# Nanobody substitutions against a non-haem dioxygenase N-terminal domain

The target is a non-haem dioxygenase N-terminal domain-containing protein from Pentapetalae.

Target sequence: MPMLALPSLQPPPSMDHQTEQKPLVFDASVLRYESNVPAQFIWPEDEKPCAEPPPPLLVHPIDLGAVLSGDPLAISNATRLVNDACQKHGFFLVVNHGVNSQLIKEAHKNIDFFFGMPLSEKQRAQRKPGDHCGYASSFTGRFSSKLPWKETLSFRYCSDHQSSNIVENYFVNVMGEEFRQFGRLYQDYCEAMSTLSLGIMELLG

Starting nanobody (both chains numbered sequentially): EVQLVESGGGVVQPGGSLRLSCVASRIDYDLNLAAWYRQTPGNQRDWLATIIGEDSTDYADSVKGRFTVSRDNAKNTVYLQMNSLRPEDTALYYCRDLINSYWGQGTLVTVSS

Predicted starting complex, target first:
């Protein structure tokens, strides 16, 4: 069962004023297979290490099997673990969550396709100055041939009933009509993640 | 280094049907995210249809209901089934790999009485 990373649902401190739920910014780069496989689960048995590997980010997934069946002890334990993870990292990882596995598989597969596109195609979604969303590539600029190239893609999602299709429309707007179904995939993924995350928070209290 | 090869074009009467095929020049190339376009002389290529994977499809309004894009995973081949063809469907038809932006050479479809 694939792991899912769920964002924290705790409101920001400014939630005291009467505002509609604002769009979230989803970082789709977390869906890349390379970024979702901790380094300690991948090693080349035939390759001699040249330098010590960086410490892996160790985040323990929370098993939702008994939580979703209503076990009170599992609910109590998961509540503590979710709260701890949200405070430490701003997100938590879950397994046995019941989200459609094909949707998860397609979301991972297709984000890898996006990042494998030629740069000129990815730049159709280029982040504009002053915007938090879009495609961006990180380049340190010191010794360009020696430093890792990092790429990100982020876009707004809102679970508000009046903002349906915001992700689908984003991809049509920046990549063209031929990408409507690509955008629909990530709209459905974001909806599934939001529904699961809110349901977990209601169940855990 | 990868070329897409379209086939199945030809001359057909109005109301007729044709099925176009698209394969990659390398048999092991995965054509997972593909689209069809067409072009008339002096104009830009017009998007017609997109397929992701096996059955996630979308169509331009001008062809919706008449054209169907599909995939045969066993043959790694993308198809465009064109029904109820009209003279205005006369064009060069191109397959495009959206992942790497590879294009085919085009296959000519002529609809004339």
């Amino acid at each position: 069962m694939p792991m899912l990373a769920l964002p924290s649902l705790q409101p920001p401190p400014s939630m005291d004023h009467q505002t509609e739920q604002k769009p979230l910014v989803f970082d789709a780069s977390v869906l890349r297979y390379e970024s979702n496989v901790p380094a300690q689960f991948i090693w080349p048995e035939d390759e001699k290490p040249c330098a010590e590997p960086p410490p892996p980010l160790l985040v323990h997934p929370i098993d939702l099997g008994a939580v979703l069946s209503g076990d009170p002890l599992a609910i109590s334990n998961a509540t503590r673990l979710v709260n701890d993870a949200c405070q430490k990292h701003g997100f938590f990882l879950v397994v046995n969550h019941g989200v459609n596995s094909q949707l998860i598989k397609e979301a991972h597969k297709n984000i890898d396709f996006f990042f494998g596109m030629p740069l000129s195609e990815k730049q159709r979604a280029q982040r504009k100055p002053g915007d938090h969303c879009g495609y961006a590539s990180s380049f340190t600029g010191r010794f360009s041939s020696k430093l890792p190239w990092k790429e990100t893609l982020s876009f707004r999602y809102c679970s508000d009933h009046q903002s349906s299709n915001i992700v689908e429309n984003y991809f049509v707007n920046v990549m063209g009509e031929e990408f409507r179904q690509f955008g629909r995939l990530y709209q459905d993924y974001c909806e599934a993640m939001s529904t699961l995350s809110l349901g977990i928070m209601e169940l855990l209290g | 280094e990868v070329q897409l090869v379209e086939s199945g074009g030809g001359v057909v009467q109005p109301g007729g049907s044709l099925r176009l095929s698209c394969v990659a020049s390398r048999i092991d190339y995965d054509l997972n995210l593909a689209a069809w376009y067409r072009q008339t002389p002096g104009n830009q290529r017009d998007w017609l249809a997109t397929i992701i994977g096996e059955d996630s499809t979308d169509y331009a309004d001008s062809v919706k209901g008449r054209f169907t894009v599909s995939r045969d995973n066993a043959k790694n081949t993308v198809y465009l089934q064109m029904n109820s063809l009209r003279p205005e469907d006369t064009a060069l038809y191109y397959c495009r790999d959206l992942i790497n932006s590879y294009w085919g050479q085009g296959t000519l479809v002529t609809v004339s009485s």

All structures and binding effects here came from computation, and none was measured.

## The CDR contacts with the target's helices and loops

The first step, Leu33Ile/Asp58Asn, scored far below the starting design. In the binder's CDR1, Leu33 had only grazed target Phe179 and Phe182, while Asp58 in CDR2 had rested against target Arg180 and Gln181, forming a salt bridge with the arginine. Isoleucine moves the branch closer to the backbone, and asparagine removes the charge. The variant could not be placed reliably, so the cause remained open.

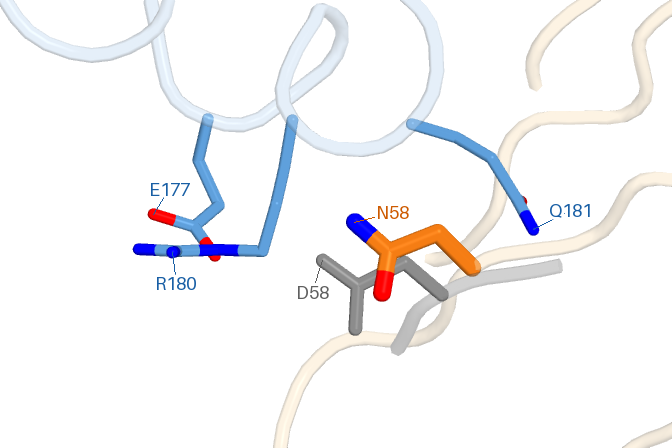
Asp58Asn near target Glu177, Arg180 and Gln181, with the old side chain gray, the new one orange and target residues blue. Here and below, any dashes link polar atoms that lie close in one sampled model; the discussion ignores those that don't recur across predictions.

Asp58Glu/Ser101Trp also brought a large predicted loss against the starting design, which remained the incumbent. Glutamate kept the charge facing target Arg180 but lengthened the side chain. In CDR3, a bulky indole replaced a serine that had sat against target Glu121. Either could have upset the fit, but no dependable complex emerged to show how.

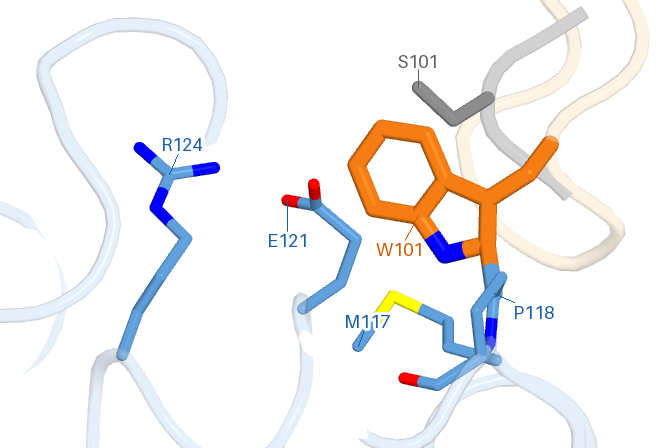
Ser101Trp with target Met117, Pro118, Glu121 and Arg124.

Leu33Val/Leu98Met scored far below the incumbent. Leu98 in CDR3 had lain against the target's loop residues Glu178 and Phe179. Both substitutions stayed hydrophobic, with valine shortening one side chain and methionine making the other more flexible. Even so, the binding position became uncertain, suggesting that shape mattered at one or both sites.

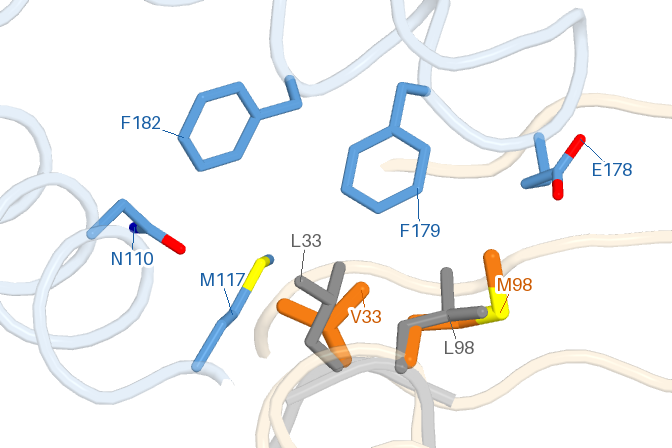
Leu33Val/Leu98Met laid onto the incumbent's pose, with target Glu178, Phe179 and Phe182.

With Asn32Arg/Asp58Ser, the predicted loss was again large. Asn32 in CDR1 had hydrogen-bonded to target Lys109 and touched Phe113. Arginine would put a positive charge beside that lysine, a plausible source of repulsion, while serine gave up the charge pairing with target Arg180. Without a trustworthy model of the complex, neither effect could be confirmed.

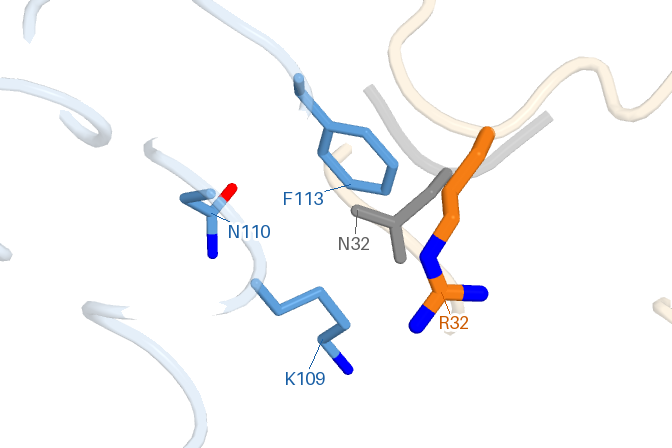
Asn32Arg beside target Lys109, Asn110 and Phe113.

Leu33Gln/Arg96Lys landed far below the incumbent too, with no well-defined binding position. Arg96 in CDR3 had formed salt bridges with target Glu121 and Glu178, despite lying near the like-charged Arg124. Lysine keeps the charge but lacks the broad guanidinium group, so it may have bridged those acids less well. Glutamine, meanwhile, brought a polar amide toward the target's phenylalanines.

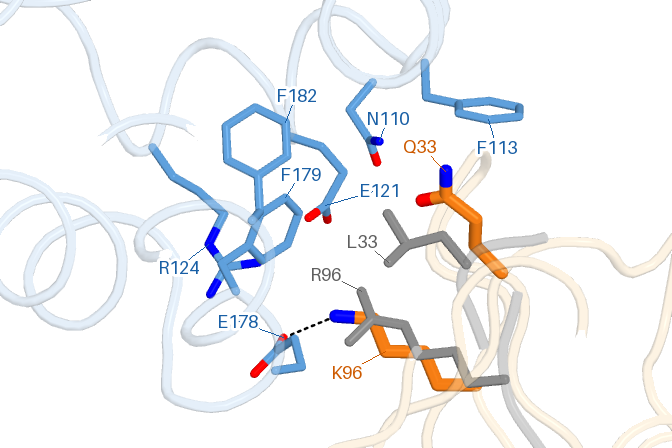
Leu33Gln/Arg96Lys among target Glu121, Arg124, Glu178, Phe179 and Phe182.

## CDR2 and the CDR3 edge

Ile52Ser/Asn100Lys produced a predicted gain and became the incumbent. Ile52 in CDR2 had leaned on target Gln181 and Phe182, whereas serine made no lasting contact. In CDR3, Asn100 had skimmed target Gly116 and Pro118, and lysine only brushed Pro118. Elsewhere, binder Glu54 gained a salt bridge to target Lys109 while pressing against the like-charged Glu106, and binder Leu98 left target Phe179. The substituted residues' own contacts did not explain the gain, though the new bridge may have helped.

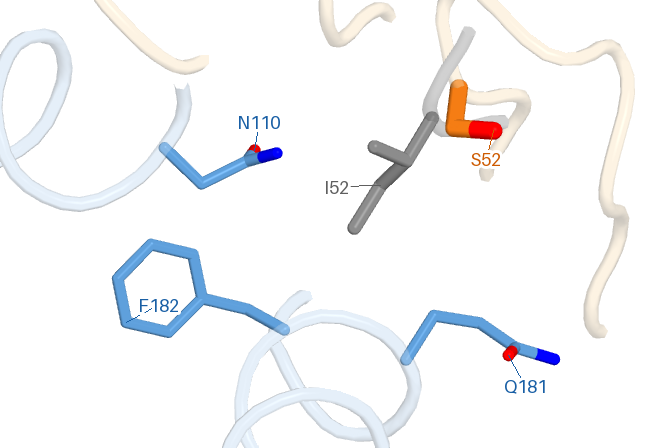
Ile52Ser with target Asn110, Gln181 and Phe182.

Asn32Trp/Ser101Thr scored far below this new incumbent. Asn32 had been resting on target Phe113, and tryptophan covered both that ring and Lys109. Threonine touched target Pro118 and Glu121 but lacked the hydrogen bond that Ser101 now made to Glu121. Binder Leu98 regained target Phe179, while Glu54 lost its bridge to target Lys109. The indole may have crowded this helix face, and the extra packing brought no net benefit.

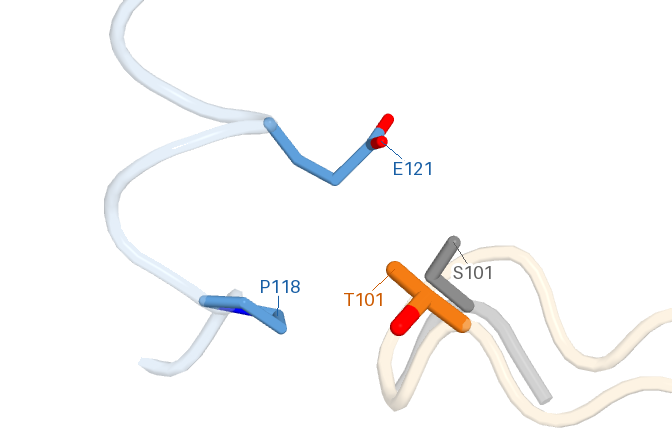
Ser101Thr beside target Pro118 and Glu121.

A large predicted loss followed Leu98Met/Ser101Leu. Leu98 had been lying against target Glu178, and Ser101 had hydrogen-bonded to target Glu121, which leucine's side chain cannot do. The new complex was too uncertain to interpret. Methionine at 98 had now accompanied a severe drop with different partners, which made it suspect without isolating it.

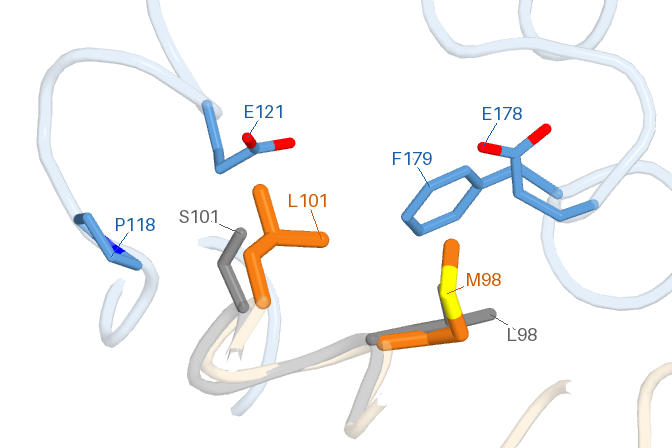
Leu98Met/Ser101Leu laid onto the incumbent's pose, with target Pro118, Glu121, Glu178 and Phe179.

## The patch around target Phe113, Phe179 and Phe182

Asn32Leu/Ser101Val fell far below the incumbent. Leucine sat on target Phe113 just as asparagine had, but offered no amide to the polar residues nearby. Valine exchanged the serine's hydrogen bond for packing against target Pro118 and Glu121. These modest contact changes did not readily account for so large a drop.

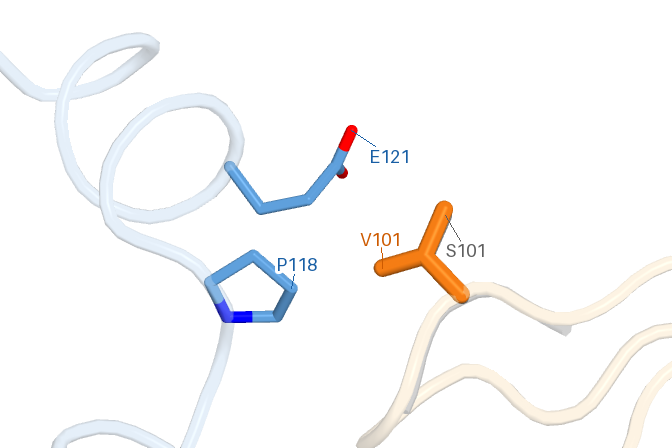
Ser101Val against target Pro118 and Glu121.

Ile99Tyr/Ser101His gave a plain predicted loss. Ile99 in CDR3 had contacted target Phe113, and tyrosine extended this to Met117 and Phe182 while hydrogen-bonding to Asn110. Histidine stayed against target Glu121 without the serine's hydrogen bond. Binder Leu98 recovered target Phe179, but the Glu54 bridge to target Lys109 disappeared, as did the bond from binder Thr57's backbone to target Gln181. The larger CDR3 residues may have gained local contact at CDR2's expense.

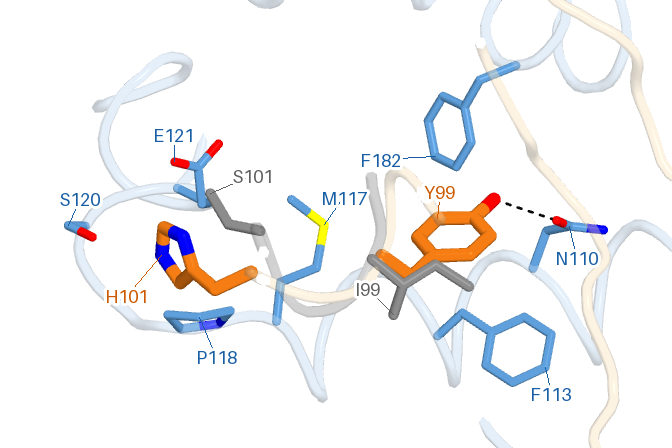
Ile99Tyr/Ser101His with target Asn110, Phe113, Met117, Glu121 and Phe182.

Leu33Met/Ser52Leu scored above the incumbent and replaced it. Leu33 had by then settled against target Phe179, and methionine reached Phe182 as well. Leucine at 52 restored the packing on target Gln181 and Phe182 that serine had lacked. Binder Asn32 gained a hydrogen bond to target Asn110, while Glu54 left both target Glu106 and Lys109. Better hydrophobic coverage of Phe182 was a reasonable explanation, although the credit belonged to the pair.

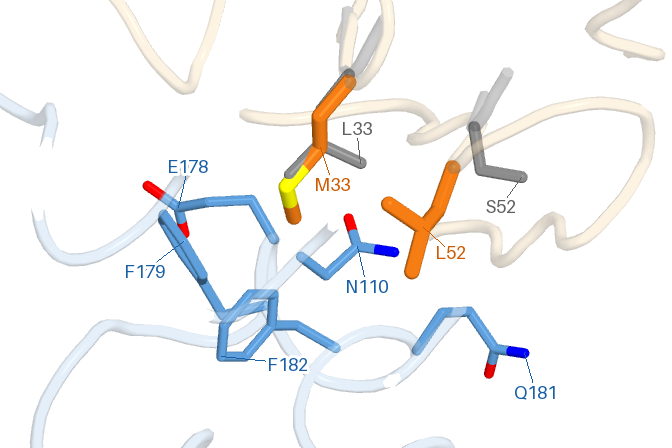
Leu33Met/Ser52Leu around target Asn110, Phe179, Gln181 and Phe182.

For Asn32Gly/Ser56Thr, the result was a predicted loss. Glycine gave up the hydrogen bond to target Asn110 and scarcely reached Phe113. In CDR2, threonine touched target Gln181 but did not reproduce the serine's hydrogen bond to it. Binder Asp58 also lost its packing on target Arg180. Thinner polar anchoring in both loops may have been responsible.

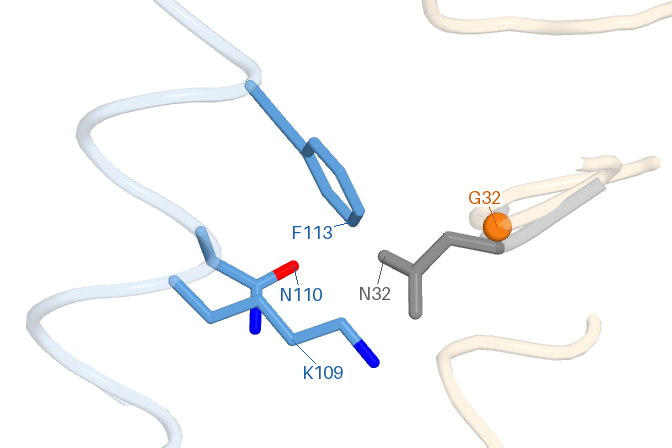
Asn32Gly near target Lys109, Asn110 and Phe113.

Asp30Asn/Ser101Val scored about level with the incumbent and was not kept. Position 30 in CDR1 only skirted target Phe113, as either residue. Ser101 was now simply resting on target Glu121, and valine added contact with Pro118. Binder Ile99 picked up target Met117, while Arg96 lost both its bridge to target Glu121 and its proximity to Arg124. Valine's tolerance here pointed toward Asn32Leu in the earlier loss, although the background had changed.

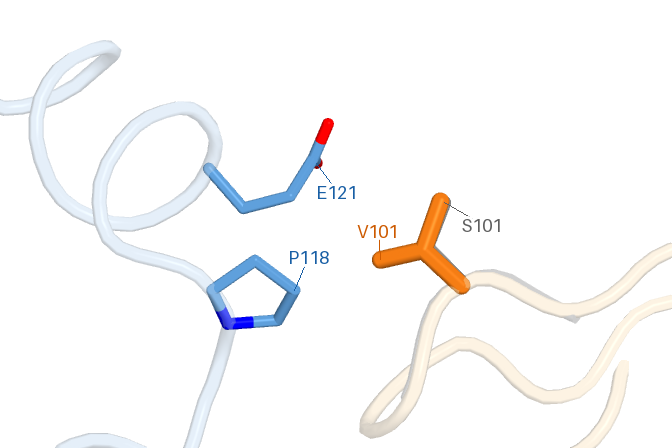
Ser101Val with target Pro118 and Glu121.

## The Glu178 loop and its neighbouring helices

Thr50Tyr/Leu98Tyr caused a large predicted loss. Thr50 in CDR2 had hydrogen-bonded to the backbone of target Glu178, and Leu98 had packed against that same residue. Aromatic rings at both positions probably demanded more room than this loop allowed, though the variant yielded no credible placement in which to check.

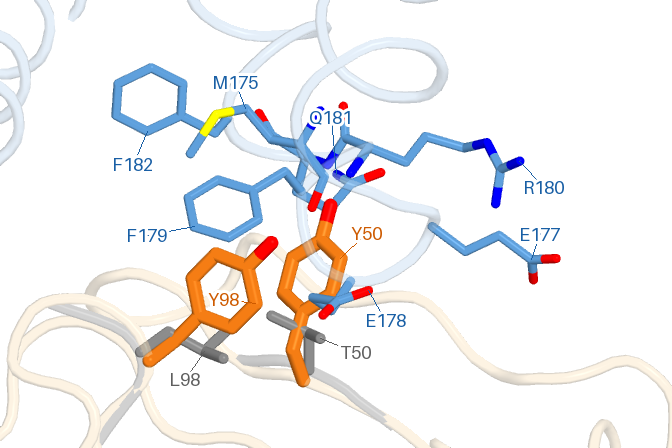
Thr50Tyr/Leu98Tyr laid onto the incumbent's pose, with target Glu177, Glu178, Phe179 and Gln181.

Met33Phe/Ile99Met came in far below the incumbent. Phenylalanine abandoned target Phe179 and Phe182 for Lys109 and Phe113, while Met99 kept target Phe113 and added Gly116. Binder Asn32 lost target Asn110 and Phe113, and Ser56 lost its hydrogen bond to target Gln181. New contacts from binder Thr50, Leu98 and Lys100 did not compensate. The rigid ring may not have fitted where methionine had, displacing its neighbour instead.

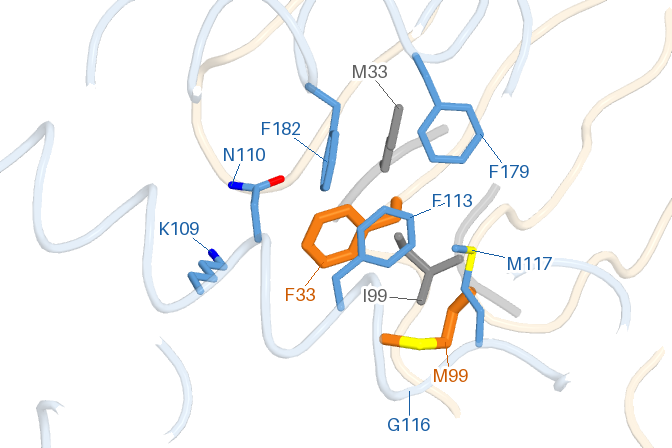
Met33Phe/Ile99Met among target Lys109, Phe113, Gly116, Phe179 and Phe182.

The predicted loss from Ser56Ala/Arg96Asn was large, and the binder's position could not be resolved. Alanine removed the hydroxyl that had bonded to target Gln181. Asparagine, short and neutral, could not replace the arginine's salt bridges to target Glu121 and Glu178. Together with the earlier lysine variant, this suggested a need for arginine itself, though neither substitution was tested alone.

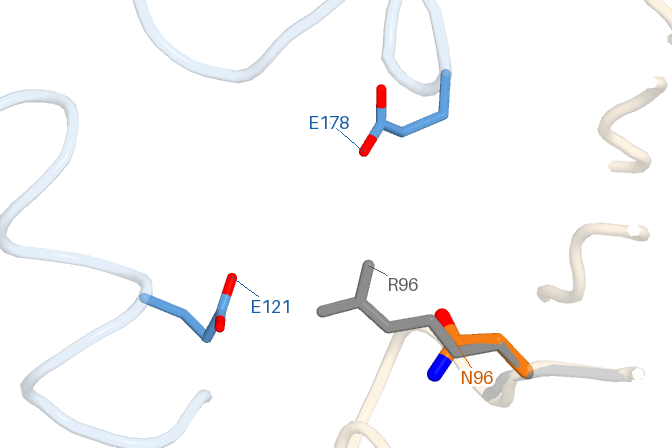
Arg96Asn laid onto the incumbent's pose, with target Glu121 and Glu178.

Asp58Glu/Leu98Ile scored far below the incumbent. Glutamate still touched target Arg180 and Gln181 but formed no salt bridge, despite retaining the charge. Isoleucine kept target Glu178 and added Phe179. Binder Thr50 and Ser56 made new backbone hydrogen bonds to target Gln181, suggesting that CDR2 had shifted. The contacts alone did not explain the size of the loss.

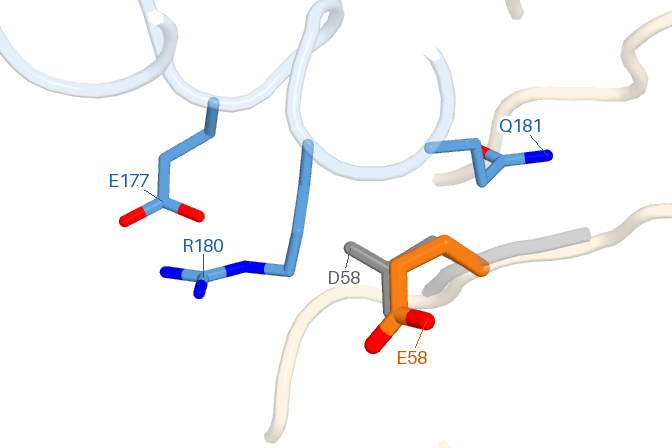
Asp58Glu beside target Glu177, Arg180 and Gln181.

Ala34Val/Asp58Ser left the prediction essentially unchanged, and the incumbent stayed. Position 34 in CDR1 made no persistent target contact with either side chain. Ser58 kept target Gln181 but let go of Arg180, while binder Thr50 gained packing on target Glu178 and Lys100 hydrogen-bonded to the backbone of target Gly116. The Arg180 bridge thus appeared dispensable here, casting suspicion on the partner substitutions in earlier losses involving position 58.

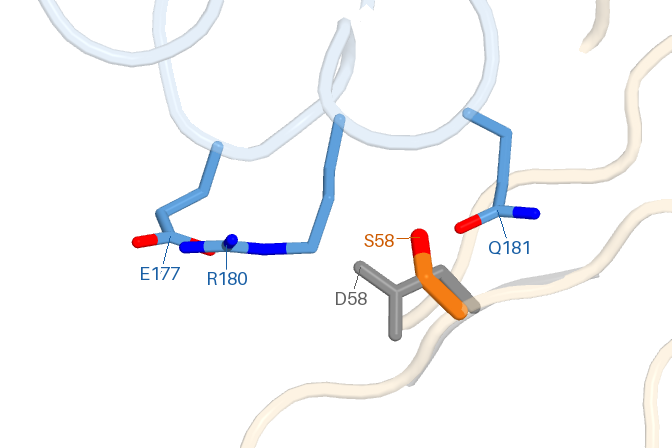
Asp58Ser with target Glu177, Arg180 and Gln181.

## What the predictions favored

The best design carried Leu33Met/Ile52Leu/Asn100Lys relative to the start. It scored far above the starting nanobody and had a confidently modelled interface.

Final sequence: EVQLVESGGGVVQPGGSLRLSCVASRIDYDLNMAAWYRQTPGNQRDWLATILGEDSTDYADSVKGRFTVSRDNAKNTVYLQMNSLRPEDTALYYCRDLIKSYWGQGTLVTVSS

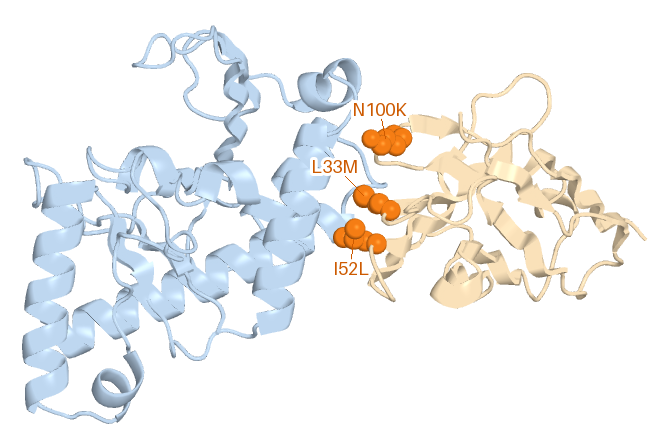
The final complex, with the target pale blue, the binder pale orange and side chains that differ from the start as orange spheres.

The predictions favored a binder that surrounded target Glu178. Arg96 supplied a salt bridge to it and also reached target Glu121, Thr50 bonded to its backbone, and Leu98 packed alongside. Framework Tyr37 added a hydrogen bond, and Trp47 lay against target Glu177 and Glu178, though neither was varied. Every variant that altered binder position 50, 96 or 98 suffered a large predicted loss.

The target's phenylalanines appeared to suit aliphatic partners: flexible Met33 against Phe179 and Phe182, Leu52 against Gln181 and Phe182, and Ile99 against Phe113. Around them, the models favored small polar side chains, with Asn32 bonding to target Asn110 and Ser56 to target Gln181. Binder Asp58 paired with target Arg180, although serine was tolerated in one combination. Binder position 101, beside target Glu121, accepted serine or, in one background, valine. Lys100 arrived with a gain but had no demonstrated role of its own.

Since all substitutions came in pairs, these preferences remained inferences. The predictions argued against aromatic residues at binder positions 32, 33, 50, 98, 99 and 101, and against isoleucine, valine or glutamine at 33. They also warned against assuming that similar residues were interchangeable, since Arg96Lys, Leu98Ile and Asp58Glu all accompanied large predicted losses.